Engineer: The target is a probable chorismate pyruvate-lyase from Methylophaga: MKHWTNWLPARKPSLPYDLREWLTDSGSLTKRLQSVSEQAVNVELLHYDWHTALPEESLFLQQPLRRIQLEREVLLCDGDRPEIYARTIIPQSTYQVLPSRFDNLGTKPLGQMLFDEPTLSRSDIQVACLTSQHWLYQLATEWLDIRPDILWARRSCFYLKGNPVLVCEIFLPSEKWSHV

The starting design is a 75-residue minibinder: MILSTLDVREGRASLFASLFDDGYLEVRLRDEEGEVREYRLPADESIVEAEGEIARLRLPRELRRKFLRFLIRIQ

Computed backbone of the complex, before any changes:
Amino acid sequence: MKHWTNWLPARKPSLPYDLREWLTDSGSLTKRLQSVSEQAVNVELLHYDWHTALPEESLFLQQPLRRIQLEREVLLCDGDRPEIYARTIIPQSTYQVLPSRFDNLGTKPLGQMLFDEPTLSRSDIQVACLTSQHWLYQLATEWLDIRPDILWARRSCFYLKGNPVLVCEIFLPSEKWSHV
Amino acid sequence: MILSTLDVREGRASLFASLFDDGYLEVRLRDEEGEVREYRLPADESIVEAEGEIARLRLPRELRRKFLRFLIRIQ
């Protein structure tokens, strides 16, 4: 599909030099961002509600294409400067594992909530180059005043007691990295 | 037959979109200056590019965001 993101294994050698470590970091992006930020990193909650996910997201999660799922969108900011747009898709079955924990998540680190579960596992990280023809590009850039030529993104799936959670991070234009 | 609609306003700006059962989307928008534009677009995946072009119009971010969510929903 033309507008579906072309997700690739993260080990592809064509990754931008400045973004390689960011795209492949299996640890906390919030902690890594804080280590290079001038101000305290903060999380801005953009959206947290039930909605139809992108077809590519539903397919990856093995969910029906029009099934509503819990969507979380945040910006990770260096002070007031947005640096990373993060989008999480939580199927209904995954929500039902810990409904009150998801209900009260707010701006708390999702990884911290997930790491309290002893059976947590994670898929391999996939990466993609986004242009204006991609849905994820449009979602990420609605929070920007500019429209860059490309954005790099990554995704992976966490499994909470065997139930998937899709996490996607999109690296916004920043002096901390270059997309070329 | 109309399958789905979006009718949103903010200030003087407004956007009305209708998805028809023939697979076309009709969009009528009014910008902050009161200028009206109308579009008839296929509602397939190429609409993402059309949304990007419509975004160059002086629509408030809230209207643009609601339109993008609508386009995702009708996929």

How does it sit?

Analyst: Two binder helices meet a target helix carrying W135, Q138, L139, E142 and W143. The binder's I47, V48, L68, L71 and I72 gather around W135. Its E45 reaches the target's N-terminus, and its R69 forms salt bridges with the target's E73 and E142. Every structure and outcome here is computed, with no experimental confirmation.

Engineer: The first round is G52→Q + R64→E + Q75→I. G52 grazes the target's Q138 and R147, R64 sits near the like-charged R147, and Q75 rests on P55 and W135, with a backbone hydrogen bond to R66. How would you describe the impact on binding?

Analyst: Strongly negative, the prediction says. The variant finds no reliable placement, so there are no new contacts to read and no single replacement to blame. The starting design remains the template, the best so far, on which the next round builds.

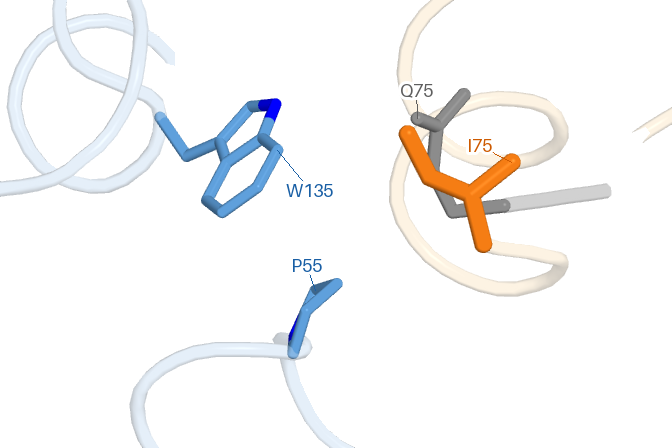
Q75→I beside the target's P55 and W135, with the old side chain gray, the new one orange and target residues blue. Only one of the repeated predictions is pictured each time, with dashes for its possible hydrogen bonds; the discussion ignores those that don't recur across predictions.

Engineer: Next is L57→K, at a first-helix position without lasting target contact. Does it bind less well than the template?

Analyst: No, about as well in the model, and L57 stays. The lysine makes no lasting contact either, which probably explains the indifference, though the binder's R56 and R69 pick up contacts elsewhere.

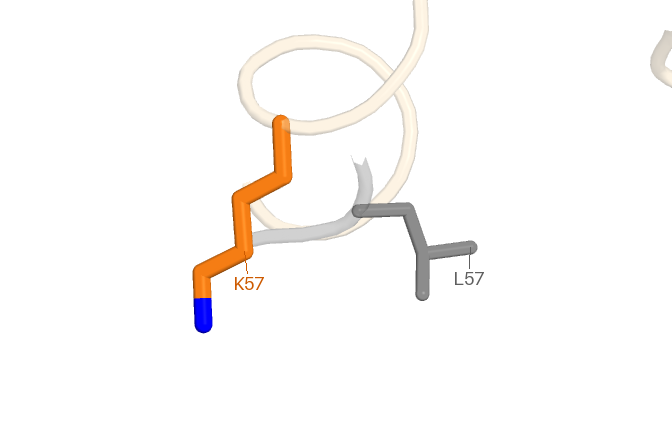
L57→K, with no target residue near enough to draw.

Engineer: In E51→R + R73→H, the binder's E51 only brushes the target's Q138, and its R73 brushes H51 and T52. Harmful or helpful?

Analyst: Harmful, by the prediction, so neither is kept. R51 hydrogen-bonds to the target's Q138 and T141 and pairs with E142, while the binder's H73 hydrogen-bonds to T52. But R51 also nears the positive R147, the binder's V48 leaves W135 and Q138, and S46 loses its bond to H3. The new polar contacts may not repay those costs.

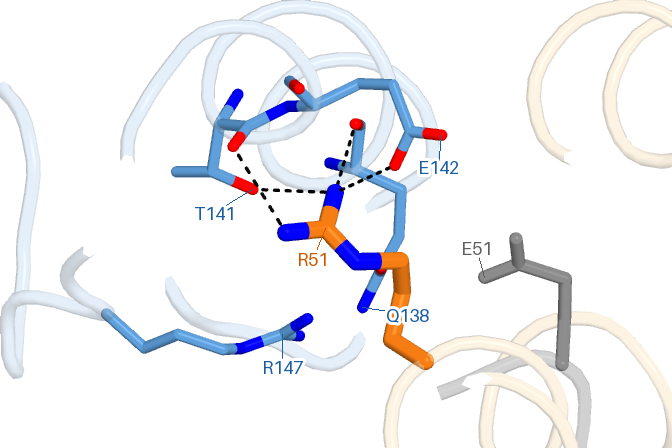
E51→R with the target's Q138, T141, E142 and R147, the old binder overlaid on the new pose.

Engineer: I72→L alters a second-helix residue nestled against the target's H51, L54, W135 and L139. Does it give better affinity?

Analyst: No, far poorer predicted affinity, and no dependable pose. I72 stays. Leucine is equally large and greasy but branches one carbon farther out, so this patch appears to select for shape.

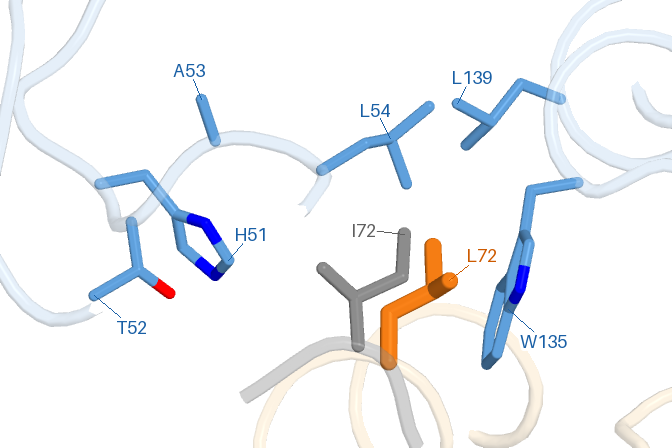
I72→L among the target's H51, L54, W135 and L139.

Engineer: What is the impact of I47→V + E49→F + E51→F? I47 lies on the target's W135, E49 on H3 and Q133, and E51 just reaches Q138.

Analyst: Positive, most likely, and this becomes the template. The contacts don't explain the predicted gain: V47 and F51 hold no steady contact, and F49 only skims the target's H3, S132 and Q133. Shedding two negative charges might help, but no replacement can be credited alone.

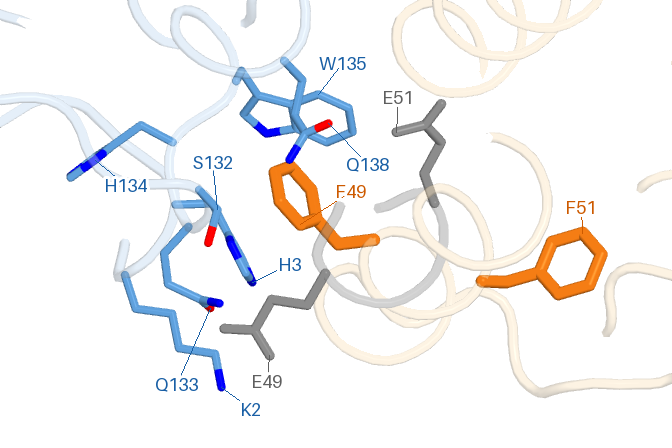
E49→F + E51→F near the target's H3, Q133, W135 and Q138.

Engineer: Now E45→I + R64→K. In this template, E45 leans on the target's H3 and R64 forms a salt bridge with E142. Does the variant bind less well?

Analyst: Yes, it is predicted to bind far less well, and is dropped. I45 loses touch with the target, and K64 hardly reaches E142. Lysine keeps the charge but lacks arginine's reach and broad hydrogen-bonding tip. Either loss could be responsible.

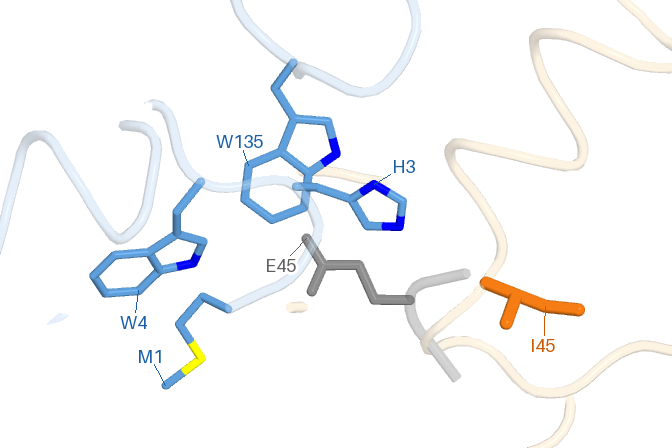
E45→I near the target's M1, H3, W4 and W135.

Engineer: R65→Q replaces an arginine that pairs with the target's E73 and lies against E142 and W143. Harmful or helpful?

Analyst: Helpful in the model, and it joins the template. Q65 hydrogen-bonds to E142 and still packs against W143. The pose shifts: the binder's D44 and E45 engage the target's H3 and K2, and I72 regains a contact with L139, though L68 leaves Q138. A shorter, neutral side chain may let the helix settle better, even at the price of a salt bridge.

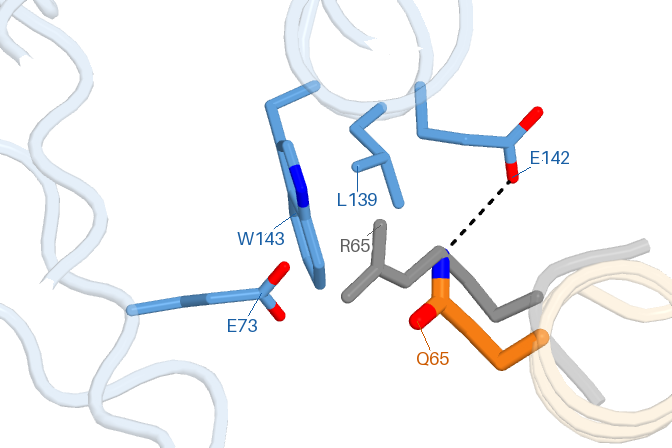
R65→Q with the target's E73, L139, E142 and W143.

Engineer: Then R61→N + R69→Y + R73→F. R61 rests on the target's W143, and R73 grazes H51 and T52. R69 packs and hydrogen-bonds with H47 and H51 and pairs with the target's E71 and E73, near the positive R87. Is affinity better?

Analyst: No, the expected affinity is much poorer, with no credible pose, and the template stands. Tyrosine cannot form R69's salt bridges to those strand glutamates. That is a plausible cause, but three arginines go at once.

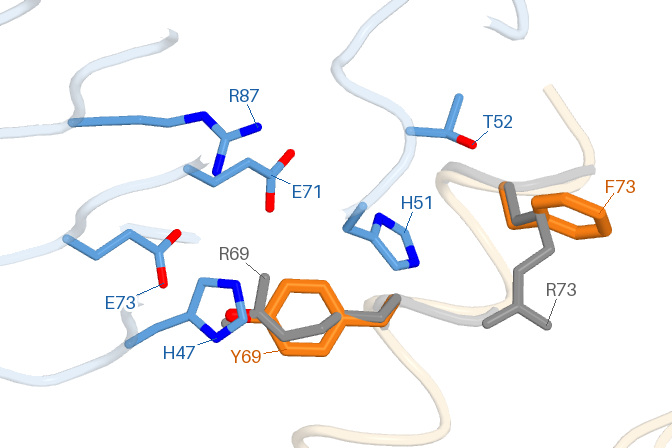
R69→Y + R73→F overlaid on the earlier pose, with the target's H47, H51, T52, E71 and E73.

Engineer: R69→K + L71→Y + Q75→F changes that same arginine, plus L71, which touches the target's W135, and Q75, which touches P55 and W135. What is the impact?

Analyst: Sharply negative in the prediction, with no trustworthy placement, so nothing carries forward. Keeping a positive charge at binder position 69 does not suffice in this combination. Lysine may fail to reproduce arginine's network, or two added rings may crowd W135.

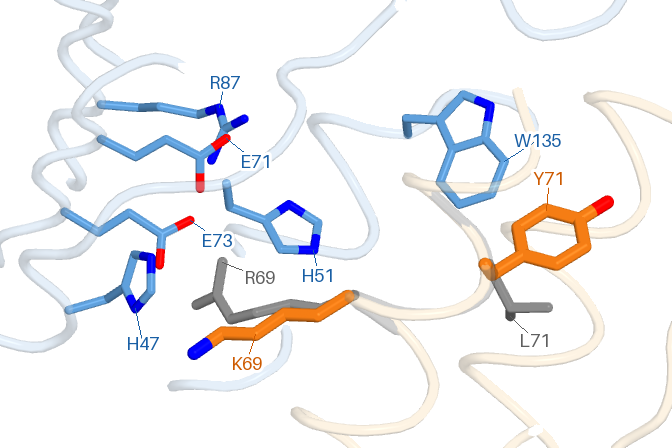
R69→K + L71→Y overlaid on the earlier pose, with the target's H47, H51, E71, E73 and W135.

Engineer: In Q65→I + R73→H, Q65 hydrogen-bonds to the target's E142 and touches W143, while R73 still only skims H51 and T52. Does this bind less well?

Analyst: No, it is modelled to bind better and becomes the template. I65 packs against E142 and W143, and the binder's H73 hydrogen-bonds to T52. As the pose shifts, E45 trades its salt bridge with the target's K2 for hydrogen bonds to that residue's backbone and to W135. Isoleucine plausibly suits the tryptophan ring, but neither replacement is isolated, and R73→H also appeared in an earlier losing pair.

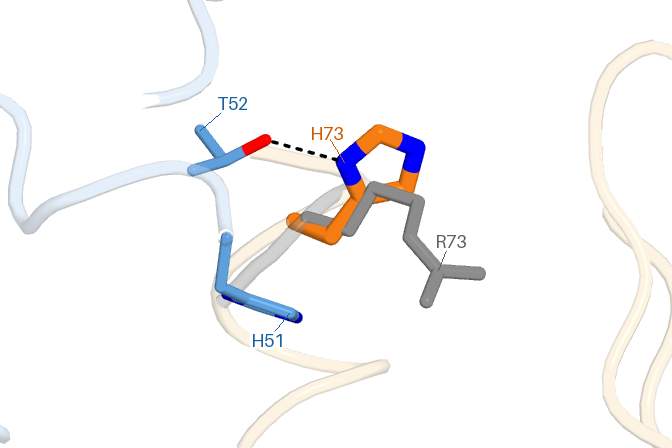
R73→H beside the target's H51 and T52.

Engineer: Next comes E45→D + I65→R. E45 now packs on the target's M1 and H3 and hydrogen-bonds to W4, W135 and the backbone of K2 and H3. I65 covers E142 and W143. Harmful or helpful?

Analyst: Very harmful, as computed, and both are discarded. D45 scarcely reaches K2 and H3, suggesting that aspartate is one carbon too short. R65 pairs with the target's E73 again and touches W143, but the pose moves and the binder's F49 loses H3, H134 and W135. This fits the earlier gain from removing that arginine, though both replacements may contribute.

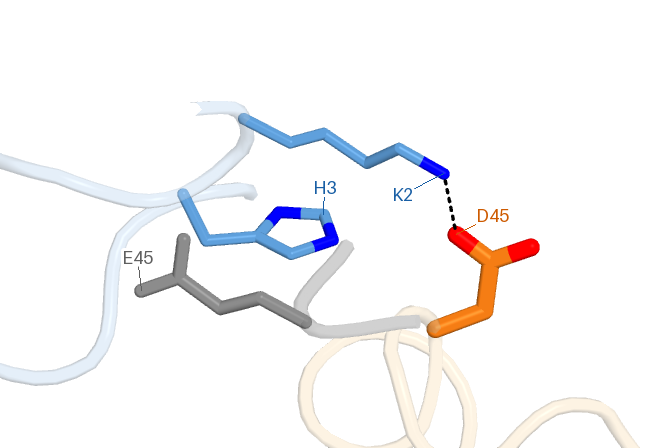
E45→D beside the target's K2 and H3, the old binder overlaid on the new pose.

Engineer: What about I65→V + R69→H + H73→T? I65 lies on the target's E142 and W143, R69 on H47 and H51 with a salt bridge to E73, and H73 bonds to T52. Better affinity?

Analyst: No, far weaker predicted affinity and no convincing pose, so the template holds. All three side chains shrink, and histidine is mostly uncharged. Every variant lacking R69 so far fares badly, though each carries other replacements too.

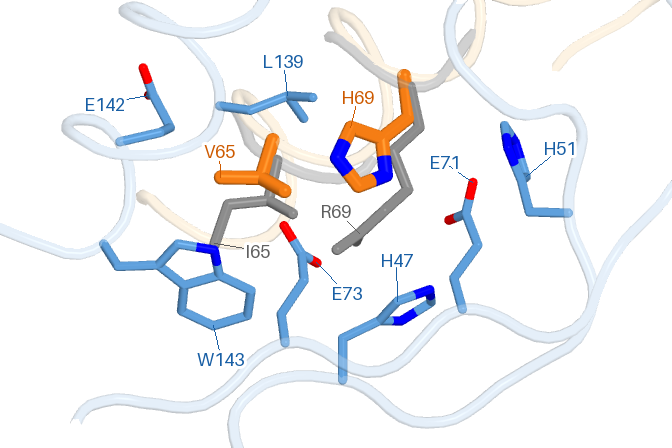
R69→H + I65→V overlaid on the earlier pose, with the target's H47, H51, E73, E142 and W143.

Engineer: E45→P + E53→K + R56→Y is all in the first helix. E45 grips the target's N-terminus and W135. E53 and R56 both hydrogen-bond to Q138, and pair with R147 and E142 respectively. How does binding change?

Analyst: For the worse, most likely, so the variant is set aside. P45 packs against the target's H3, Q133, H134 and W135 but cannot make glutamate's hydrogen bonds. K53 has no stable contact, and Y56 only grazes E142. The new packing apparently cannot replace the lost polar bonds.

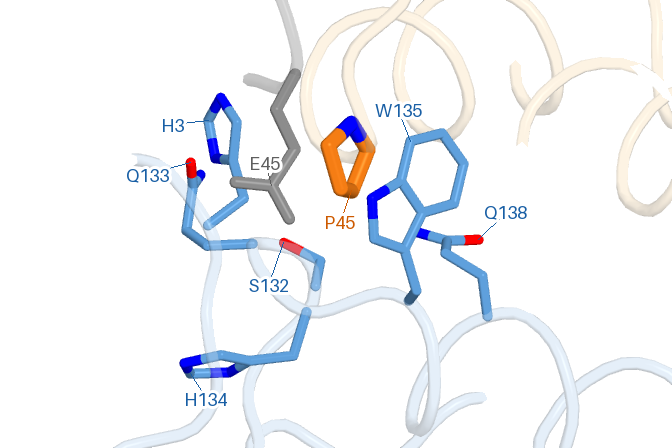
E45→P with the target's H3, Q133, H134 and W135, the old binder overlaid on the new pose.

Engineer: Take F49→Q + E53→D + L71→I. F49 now sits against the target's H3, Q133, H134, W135 and Q138. E53 bonds to Q138 and R147, and L71 touches W135. Does it bind less well?

Analyst: Yes, much less well in the model, and the template is unchanged. Q49 offers only a hydrogen bond to the target's S132, D53 falls out of contact, and I71 still touches W135. The missing ring and the shortened acid are the likelier causes.

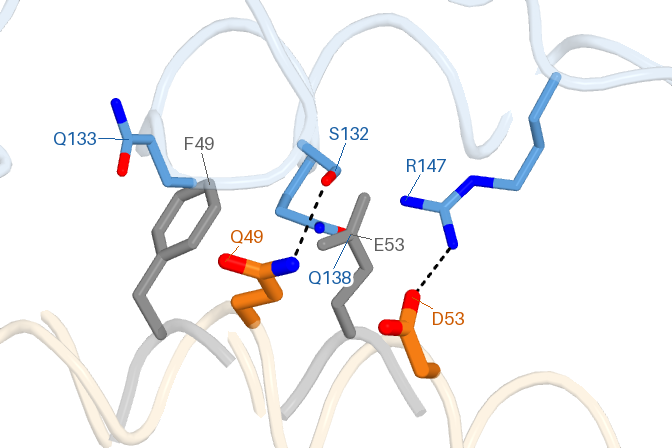
F49→Q + E53→D with the target's S132, Q133, Q138 and R147, the old binder overlaid on the new pose.

Engineer: In F49→S + R56→K + R61→M, F49 fills that same patch, and R56 bonds to the target's Q138 and E142. R61 lies on W143, bonds to E142's backbone and pairs with D145. Harmful or helpful?

Analyst: Severely harmful, by the prediction, and none is kept. S49 and K56 make no lasting contact, and M61 retains only the packing on W143. As in the previous round, the binder's E45 loses its bonds to K2 and W135, hinting that F49 helps seat it.

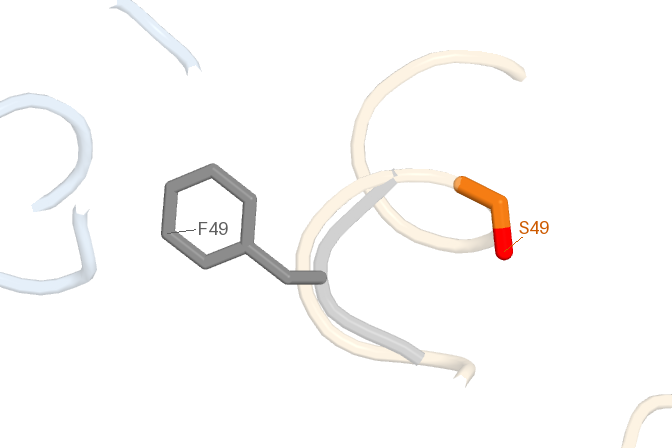
F49→S, the old binder overlaid on the new pose, with no target residue near enough to draw.

Engineer: Which design is best overall?

Analyst: The one carrying I47→V + E49→F + E51→F + R65→I + R73→H, with a confidently modelled interface and far better predicted binding than the start: MILSTLDVREGRASLFASLFDDGYLEVRLRDEEGEVREYRLPADESVVFAFGEIARLRLPRELRIKFLRFLIHIQ

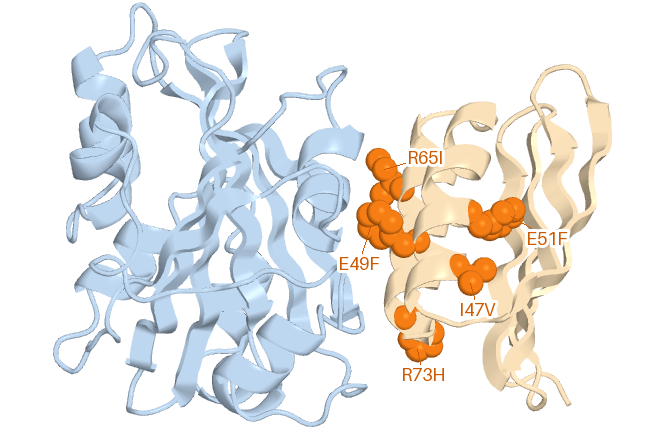
The final complex, target pale blue and binder pale orange, with side chains that differ from the start as orange spheres.

Engineer: So what does this target want from a binder?

Analyst: The predictions favor a hydrophobic center on the target's W135, built from the binder's F49, L68, L71 and I72, with isoleucine specifically at 72. Beside the target's W143, binder position 65 does best with a neutral side chain: glutamine beats arginine, and the best design has isoleucine.

Around that center they favor long polar side chains on the binder: E45 for the target's N-terminus, E53 for Q138 and R147, R56 and R64 for E142, R61 for D145, and R69 for H47, H51 and E73. The binder's H73 adds a hydrogen bond to T52.

They disfavor leucine at 72, arginine at 65, losing the ring at 49, and seemingly mild swaps of glutamate to aspartate or arginine to lysine at those polar contacts. Only the preferences for isoleucine over leucine at 72 and glutamine over arginine at 65 rest on single replacements. The rest are inferred from combinations.